An arginine on one helix of the Abi-like protein from Stenotrophomonas offers a binder both a positive charge and a long stem to pack against. Here that protein is the target, and the binder is a nanobody of 125 residues.

Target sequence: MAAYDALRRALSAERLSTYERIASTCGPDVTAESLYVWNMRMCGALMMPVHLCEVVTRNAAASALARQHGQQWPWNDAFRRRLPASSSTSARAALEQAASRATDTPGIVADLPMVFWQQLFTCRFDATLWIPALGTVLRHAPAAHPSVIRKAMHTDIGRIRHLHNRIAHHEPILERDLGADLAAIGRLIHARCPHTLSWLQRHERATTVLAASPLGARA

Starting nanobody: DVQLVESGGGLVQPGGSLRLSCAASGRTVSTYAMGWFRQAPGKAREFVVAIDTTGWTYDAVSLEGRFTISRDNAKNTVYLQINSLRPEDTAVYYCASNERKPGLGVTNPSLYDYWGQGTLVTVSS

Here is the predicted structure of the unmutated complex.
């Protein structure tokens, strides 16, 4: 059709090819255009849950660091030496760069990328951070050894980082297990604050958009 | 087909404890999200606790940690442990399962596919 050909030119054949392929495996009522629209709506709806999840998770990790290394933890030598330092893109380099740009700890927390925070959820930090502090800063995590909870959170954070990166680069997300993505967001927020999760649930639309997925129409 | 049967309700005094059971058939409790909800007279069903397929548990903040979910895979049963019972805990308690992955909707009763008939818990003075 002429209207679809115009969309194809505007978006590129390459970008639409994923949706055309997926539509070809679905019933006749599912079109590449409808999948593209749904994917855009789903990306938009996910930004609120992703935003809140990242803020909550960063603040929990920062609270743990403050408990173990003090309010000036970004400048604490023992903590800095614990960070991997194998390259200019290392966690230590990221912290040193953020500390050179900011005047206080809250500014550094806001400036550090999620990959920095995910790296804290590795076994390297169990003895100095998670064993002593996890139960205090993540009071609503399941009853389990801190290393078990920390490892589960590392996996969940990685999942959400990958989701966020695909959304930010305008890549398709419709083939992802988005239910598992939302579950990971729910676990991360709940571990810190069940009230905040309840608050998100009253305002988010991702659950509704996912329930309306055209891919549920596949035979 | 899928059946959820609650049991263990009854009359208890304030400060007491009670364990409710939800026996499942036609569905394996470890492969779906399972939840407990309650409904006091004249009120909407409200979330109490849930357990997802990874074993992660969720509880309602207003219940102050007094409610705990667990499951026994060998008996295909989930449990609700209720401690420090208060008169406001008087309600019909329902077991429910969510056939979809739990997502953020784990606490939303409208997203659960199957429900038991409920068991009454009465807390008196």
């Amino acid at each position: 059709m002429a209207a679809y050909d115009a969309l194809r030119r505007a978006l590129s054949a390459e970008r639409l090819s994923t949706y055309e392929r997926i539509a070809s495996t679905c019933g006749p009522d599912v079109t590449a255009e409808s999948l593209y629209v749904w994917n855009m709506r789903m990306c938009g709806a996910l930004m609120m849950p992703v935003h809140l999840c990242e803020v909550v998770t960063r603040n929990a990790a920062a609270s743990a660091l403050a408990r173990q290394h003090g309010q000036q933890w970004p400048w604490n030598d023992a903590f800095r030496r614990r960070l991997p330092a194998s390259s200019s893109t290392s966690a230590r380099a990221a912290l040193e760069q953020a500390a050179s740009r900011a005047t206080d700890t809250p500014g550094i927390v806001a400036d550090l990328p999620m990959v920095f925070w995910q790296q804290l959820f590795t076994c390297r930090f169990d003895a100095t951070l998670w064993i002593p502090a996890l139960g205090t800063v993540l009071r609503h995590a399941p009853a389990a050894h801190p290393s078990v909870i920390r490892k589960a959170m590392h996996t969940d954070i990685g999942r959400i980082r990958h989701l966020h990166n695909r959304i930010a680069h305008h890549e398709p997300i419709l083939e992802r297990d988005l239910g598992a993505d939302l579950a990971a967001i729910g676990r991360l927020i709940h571990a810190r604050c069940p009230h905040t999760l309840s608050w998100l649930q009253r305002h988010e639309r991702a659950t509704t958009v996912l329930a309306a997925s055209p891919l549920g129409a596949r035979a | 087909d899928v059946q959820l049967v609650e049991s263990g309700g009854g009359l208890v005094q304030p400060g007491g404890s009670l364990r409710l059971s939800c026996a499942a058939s036609g569905r394996t409790v470890s492969t779906y999200a399972m939840g407990w909800f309650r409904q006091a007279p004249g009120k909407a069903r409200e979330f109490v606790v849930a357990i997802d397929t990874t074993g992660w548990t969720y509880d309602a903040v207003s219940l102050e940690g007094r409610f705990t979910i667990s499951r026994d895979n060998a008996k295909n049963t989930v449990y609700l442990q209720i401690n420090s019972l208060r008169p406001e805990d008087t309600a019909v308690y329902y077991c429910a399962s969510n056939e979809r992955k739990p997502g953020l909707g784990v606490t939303n009763p409208s997203l659960y596919d199957y429900w038991g008939q409920g068991t009454l818990v009465t807390v008196s003075s």

Every structure and binding outcome below is a computational estimate, and none has been measured. Residues are numbered sequentially along each chain, not by an antibody convention.

The arginine is the target's Arg187. In the starting model, the binder's CDR2 loop meets it with Asp52, Trp56 and Tyr58, while framework residue Val61 rests on target Pro194. From CDR3, Leu104 lies among the target's helices, Thr107 hydrogen-bonds to target Gln201, and Lys101 forms a salt bridge with target Asp177. Each candidate carries one substitution in the binder and is compared with the parent, the best design up to that point.

## Candidate 1: Trp56Phe

The substitution Trp56Phe is made in CDR2, and the predicted outcome is a decline in binding. The tryptophan lies against target Ala141 and Pro142 in a loop and against Arg187 and Ala191 on the helix. With phenylalanine, the complex cannot be modelled with confidence. The smaller ring may be unable to span both elements, so the parent stays.

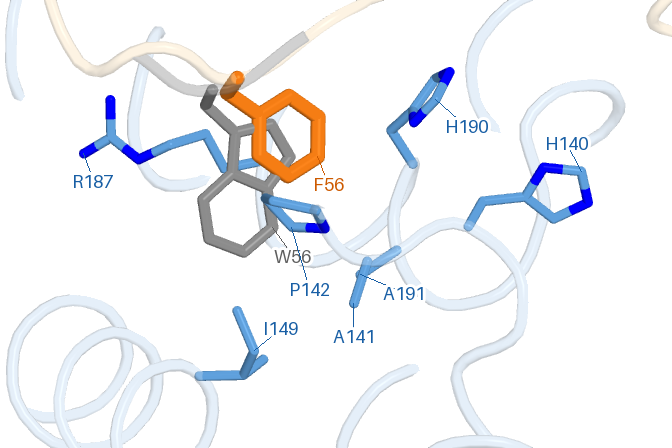
Trp56Phe near target Ala141, Pro142, Arg187 and Ala191, with the old side chain in gray, the new one in orange and target residues in blue. The close-ups each come from a single predicted structure, whose polar contacts are dashed; the text counts only contacts that most of the models share.

## Candidate 2: Val106Ser

Val106Ser, in CDR3, is predicted to make the binder far superior to the parent. The valine only grazes target Gln201, and the serine makes no lasting contact, so the contacts do not explain the gain. A small polar residue may suit the loop's shape or exposure better. This candidate becomes the parent.

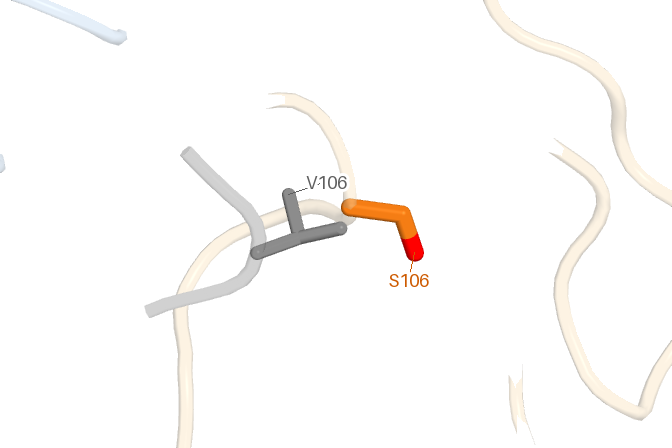
Val106Ser, with no target residue near enough to be drawn.

## Candidate 3: Thr107Ile

After Thr107Ile in CDR3, predicted binding is greatly reduced. In the current parent, the threonine has no persistent contact with the target, whereas the isoleucine packs against target Gln201. That added contact brings no net benefit, perhaps because a larger, nonpolar group is a poor neighbor for the glutamine's amide. Threonine is kept.

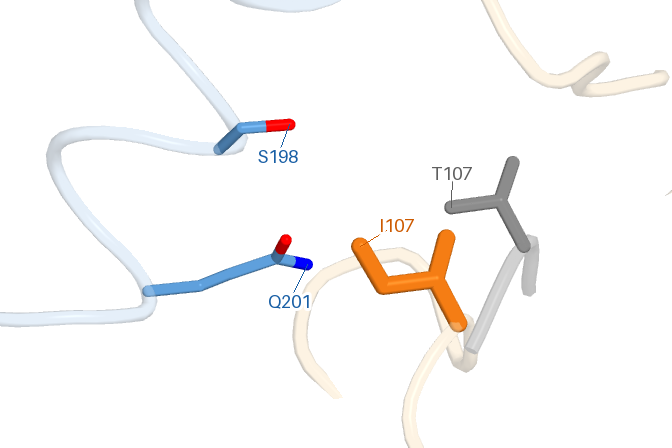
Thr107Ile beside target Ser198 and Gln201.

## Candidate 4: Leu104Asp

The binder is changed by Leu104Asp in CDR3, and severe impairment of binding is predicted. The leucine nestles against target Leu182, Ile185, Leu200, Gln201 and Glu204, and its backbone hydrogen-bonds to Gln201. The aspartate candidate finds no reliable binding mode. A carboxylate here would probably have to shed water among hydrocarbon side chains while facing the like charge of Glu204. Leucine remains.

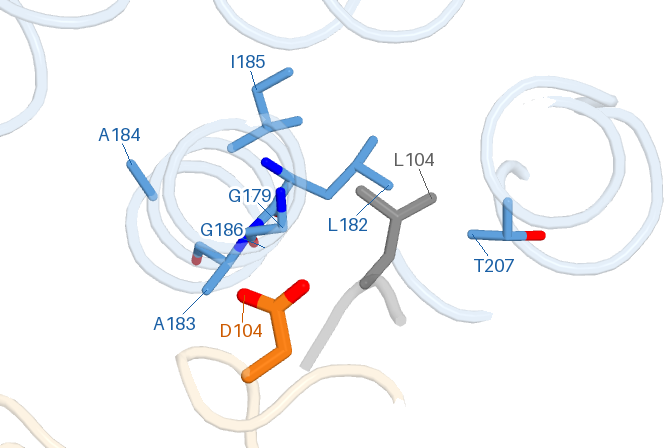
Leu104Asp near target Leu182, Ile185 and Thr207, with candidate and parent superimposed.

## Candidate 5: Gly105Leu

The next CDR3 residue is changed by Gly105Leu, and the computed outcome is a steep decline. The glycine just brushes target Gly186, while the leucine makes a backbone hydrogen bond to target Gln201. These contacts do not account for the loss. Glycine allows backbone angles that are costly for other residues, and the loop may need them. The parent is unchanged.

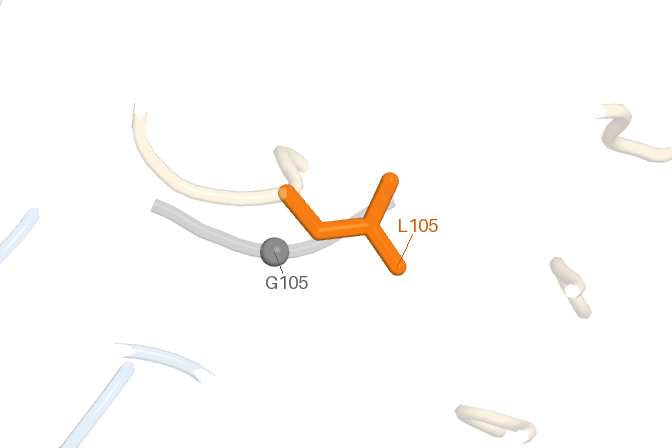
Gly105Leu, with no target residue within drawing range.

## Candidate 6: Asp52Leu

Asp52Leu, in CDR2, is expected to leave the binder far inferior to the parent. The aspartate forms a salt bridge with target Arg187, and with leucine the binder's placement becomes uncertain. Leucine has a similar branched shape but can neither balance the arginine's charge nor accept its hydrogen bonds, which likely explains the loss. Aspartate stays.

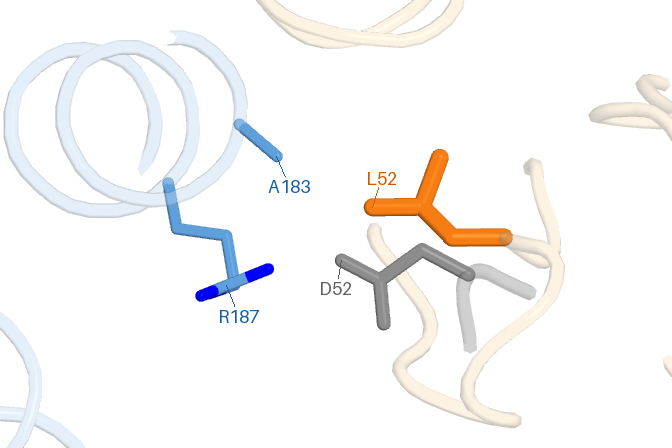
Asp52Leu beside target Ala183 and Arg187.

## Candidate 7: Thr54Tyr

Following Thr54Tyr in CDR2, modelled binding is reduced. The threonine hardly reaches target Arg187, while the tyrosine packs against it. Aromatic rings often pair well with arginine, but this arginine already has close partners in the binder's Asp52 and Trp56, and another ring may disturb them. The substitution is dropped.

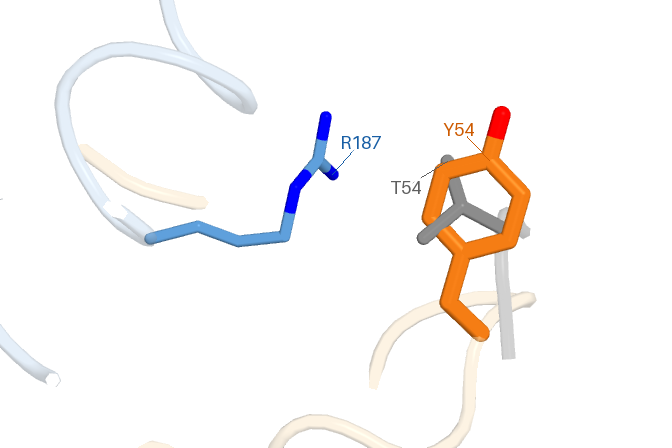
Thr54Tyr next to target Arg187.

## Candidate 8: Trp56Glu

CDR2 receives Trp56Glu, and what follows in the prediction is a major impairment. In this parent the tryptophan covers target Ile149, Ala152 and Met153 as well as Ala141, Pro142, Arg187 and Ala191. The glutamate candidate yields no dependable complex. Although an acid could in principle pair with Arg187, the patch is mostly nonpolar and seems to call for a broad ring. Tryptophan is retained.

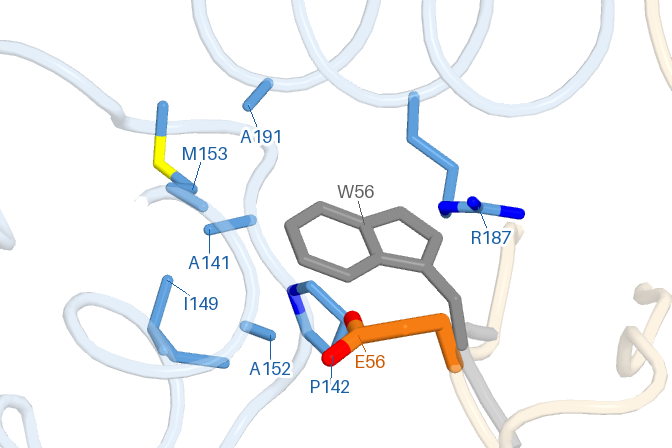
Trp56Glu near target Pro142, Ile149, Met153 and Arg187, with the two designs overlaid.

## Candidate 9: Asp52Gln

The substitution Asp52Gln is made, and the expected outcome is a sharp decline in binding. The parent's salt bridge to target Arg187 is no longer possible, and no convincing arrangement of the two proteins emerges. Glutamine can accept hydrogen bonds but is neutral and longer. Polarity alone thus appears insufficient, and the parent stands.

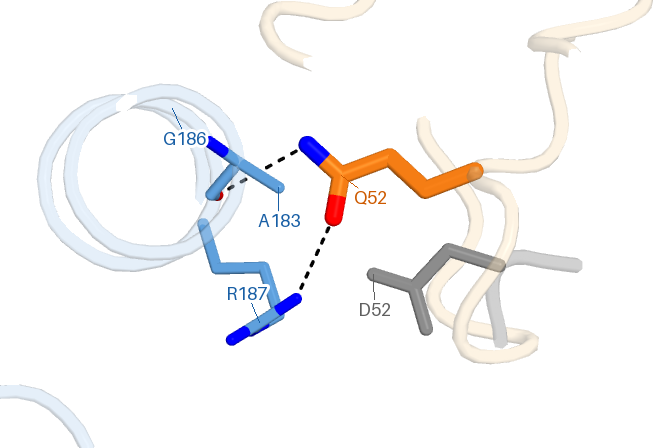
Asp52Gln near target Ala183, Gly186 and Arg187.

## Candidate 10: Thr57Trp

Thr57Trp, in CDR2, is computed to make the binder inferior to the parent. The threonine makes glancing contact with target Pro142, and the tryptophan makes equally marginal contact with target His190. The large ring finds little to cover, though the contacts give no clear cause for the decline. Threonine remains.

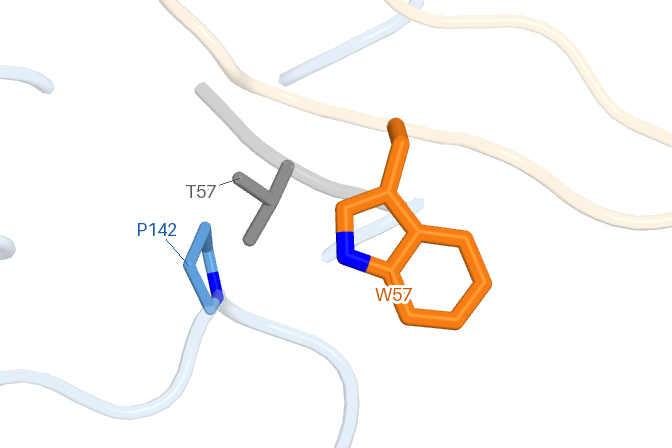
Thr57Trp near target Pro142.

## Candidate 11: Trp56Phe

With Trp56Phe, now in the parent that carries Ser106, predicted binding is greatly reduced. The tryptophan reaches from target Ala141 and Pro142 to Met153 and Arg187, and phenylalanine again leaves the binding mode unresolved. Together with the glutamate result, this suggests that the full breadth of the indole matters, beyond aromatic character. The parent is kept.

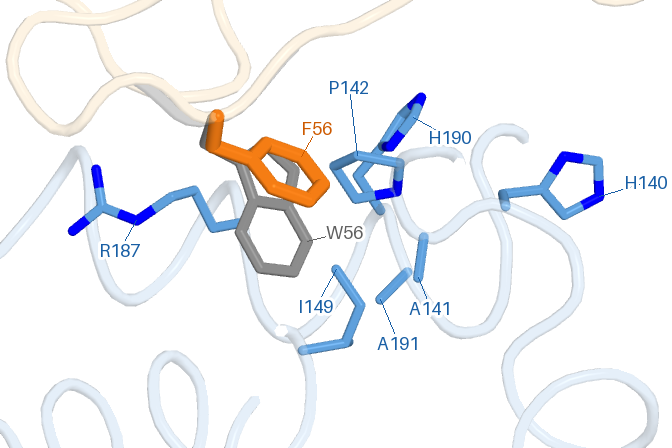
Trp56Phe among target Ala141, Pro142, Ile149 and Arg187, with both designs superimposed.

## Candidate 12: Tyr58Ile

The binder is changed by Tyr58Ile in CDR2, and its predicted binding is heavily impaired. The tyrosine lies against target His190, whereas the isoleucine candidate cannot be placed with confidence. A flat ring plausibly fits against the histidine in a way that a branched aliphatic side chain cannot. Tyrosine stays.

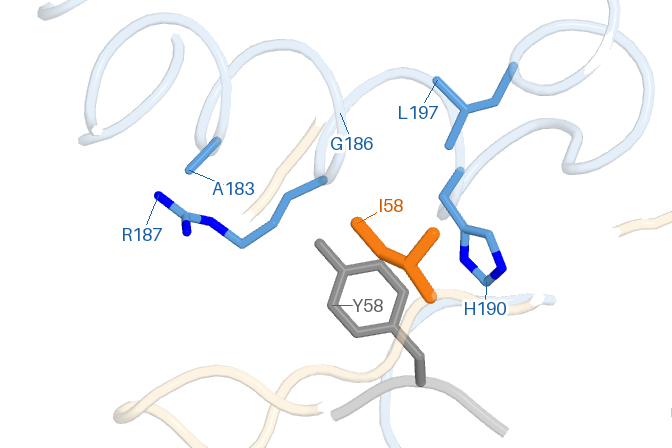
Tyr58Ile near target Gly186, Arg187, His190 and Leu197.

## Candidate 13: Tyr58Gly

The same position takes Tyr58Gly, and the modelled outcome is a large decline. Nothing is left of the side chain that meets target His190, and the model of the complex is unreliable. Since isoleucine also fares badly, the need seems to be for tyrosine's ring, possibly with its hydroxyl, more than for mere bulk. The substitution is set aside.

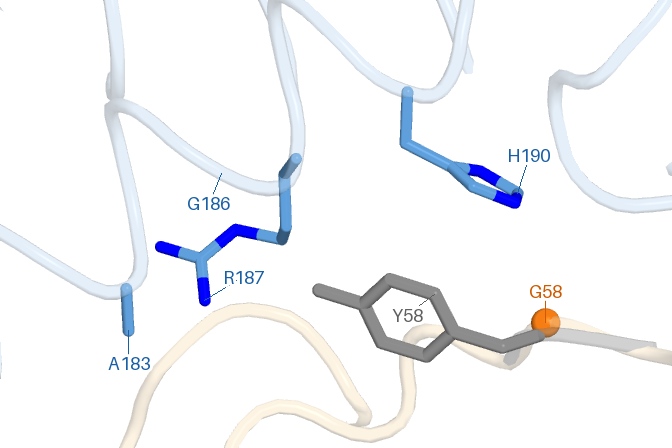
Tyr58Gly near target Gly186, Arg187 and His190, with candidate and parent overlaid.

## Candidate 14: Asp52Trp

Asp52Trp is predicted to make the binder much poorer than the parent. The salt bridge to target Arg187 is removed, and no trustworthy complex takes its place. Leucine, glutamine and tryptophan differ widely, but all are neutral and larger than aspartate, which points to a need for a compact negative charge. The parent keeps Asp52.

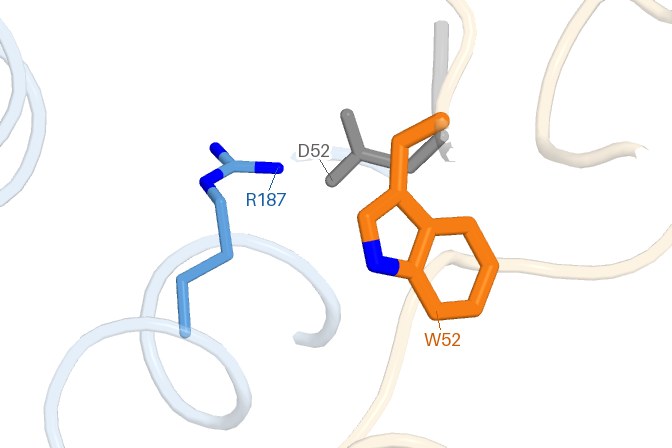
Asp52Trp beside target Arg187, with the two designs superimposed.

## Candidate 15: Pro102Thr

After Pro102Thr in CDR3, computed binding is improved. The proline rests on target Leu210 and Ala211, while the threonine instead lies against target Gly179. The binder's Leu104 also gains contact with target Thr207. Removing proline's backbone constraint may let the loop settle more favorably. This candidate is the new parent, carrying Thr102 with Ser106.

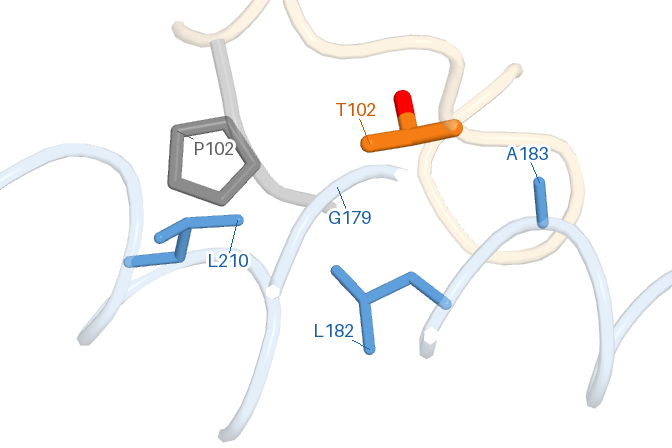
Pro102Thr near target Gly179, Leu182, Ala183 and Leu210, with both designs overlaid.

## Candidate 16: Lys101Gly

CDR3 is changed by Lys101Gly, and the predicted result is enhanced binding. By now the lysine lacks its starting salt bridge and only skims target Gly179 and Ala183. The glycine likewise just skims Gly179.

The larger changes lie elsewhere. The binder's Tyr58 gains a hydrogen bond to the backbone of target Arg187, the backbone of its Gly103 gains one to target Gln201, and its Leu111 comes to rest on target Leu210. In exchange, binder Arg100 leaves Leu210 and binder Thr102 leaves Gly179. Greater backbone freedom probably permits this rearrangement, and Gly101 is carried forward.

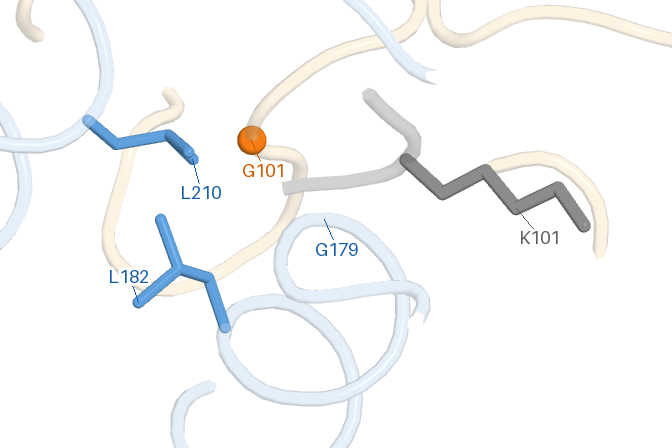
Lys101Gly near target Gly179, Leu182 and Leu210, with candidate and parent superimposed.

## Candidate 17: Thr107Ile

Thr107Ile is made in the rearranged loop, and the predicted outcome is a decline. Both threonine and isoleucine now pack against target Gln201, so the contacts do not distinguish them. The result agrees in direction with candidate 3 and again suggests that the smaller, hydroxyl-bearing residue suits this polar spot. The parent stays.

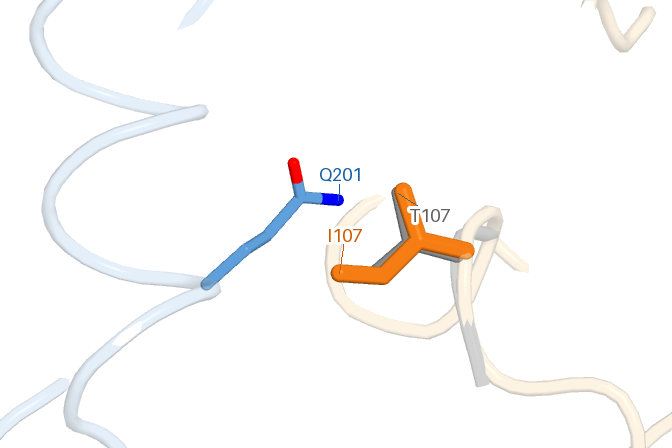
Thr107Ile beside target Gln201.

## What the target asks of a binder

The best design is candidate 16, which combines Lys101Gly + Pro102Thr + Val106Ser. It is predicted to bind far better than the starting nanobody, and its interface is modelled with confidence.

Final nanobody: DVQLVESGGGLVQPGGSLRLSCAASGRTVSTYAMGWFRQAPGKAREFVVAIDTTGWTYDAVSLEGRFTISRDNAKNTVYLQINSLRPEDTAVYYCASNERGTGLGSTNPSLYDYWGQGTLVTVSS

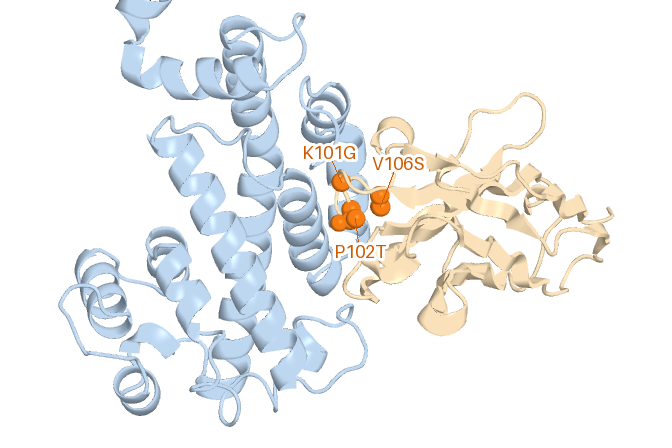
The whole final complex, with the target in pale blue, the binder in pale orange and the side chains that differ from the start as orange spheres.

In CDR2, the predictions favor a short acid at position 52 to pair with target Arg187, a tryptophan at 56 to bridge the target's helix and its Ala141–Pro142 loop, and a tyrosine at 58 to lie against target His190 and hydrogen-bond to the Arg187 backbone. Framework Val61 adds packing on target Pro194, His195 and Ser198, though no substitution tests it.

In CDR3, they favor leucine at 104, seated against target Leu182 and Leu200, within a loop of small residues: glycine at 101 and 105, threonine at 102 and 107, and serine at 106. In the final model, target Gln201 makes hydrogen bonds with the binder's Ser106 and with the backbone of its Gly103 and Leu104. The binder's Arg100, Asn108 and Leu111, also untested, extend the interface over target Thr207, Leu210, Ala211 and Ala217.

The predictions disfavor larger, neutral residues at 52, smaller side chains at 56 or 58, an acid in the nonpolar sites at 56 or 104, and extra bulk at 54, 57, 105 or 107. They favor keeping the charged, aromatic and hydrophobic anchors intact and giving the CDR3 residues around Leu104 small or polar side chains.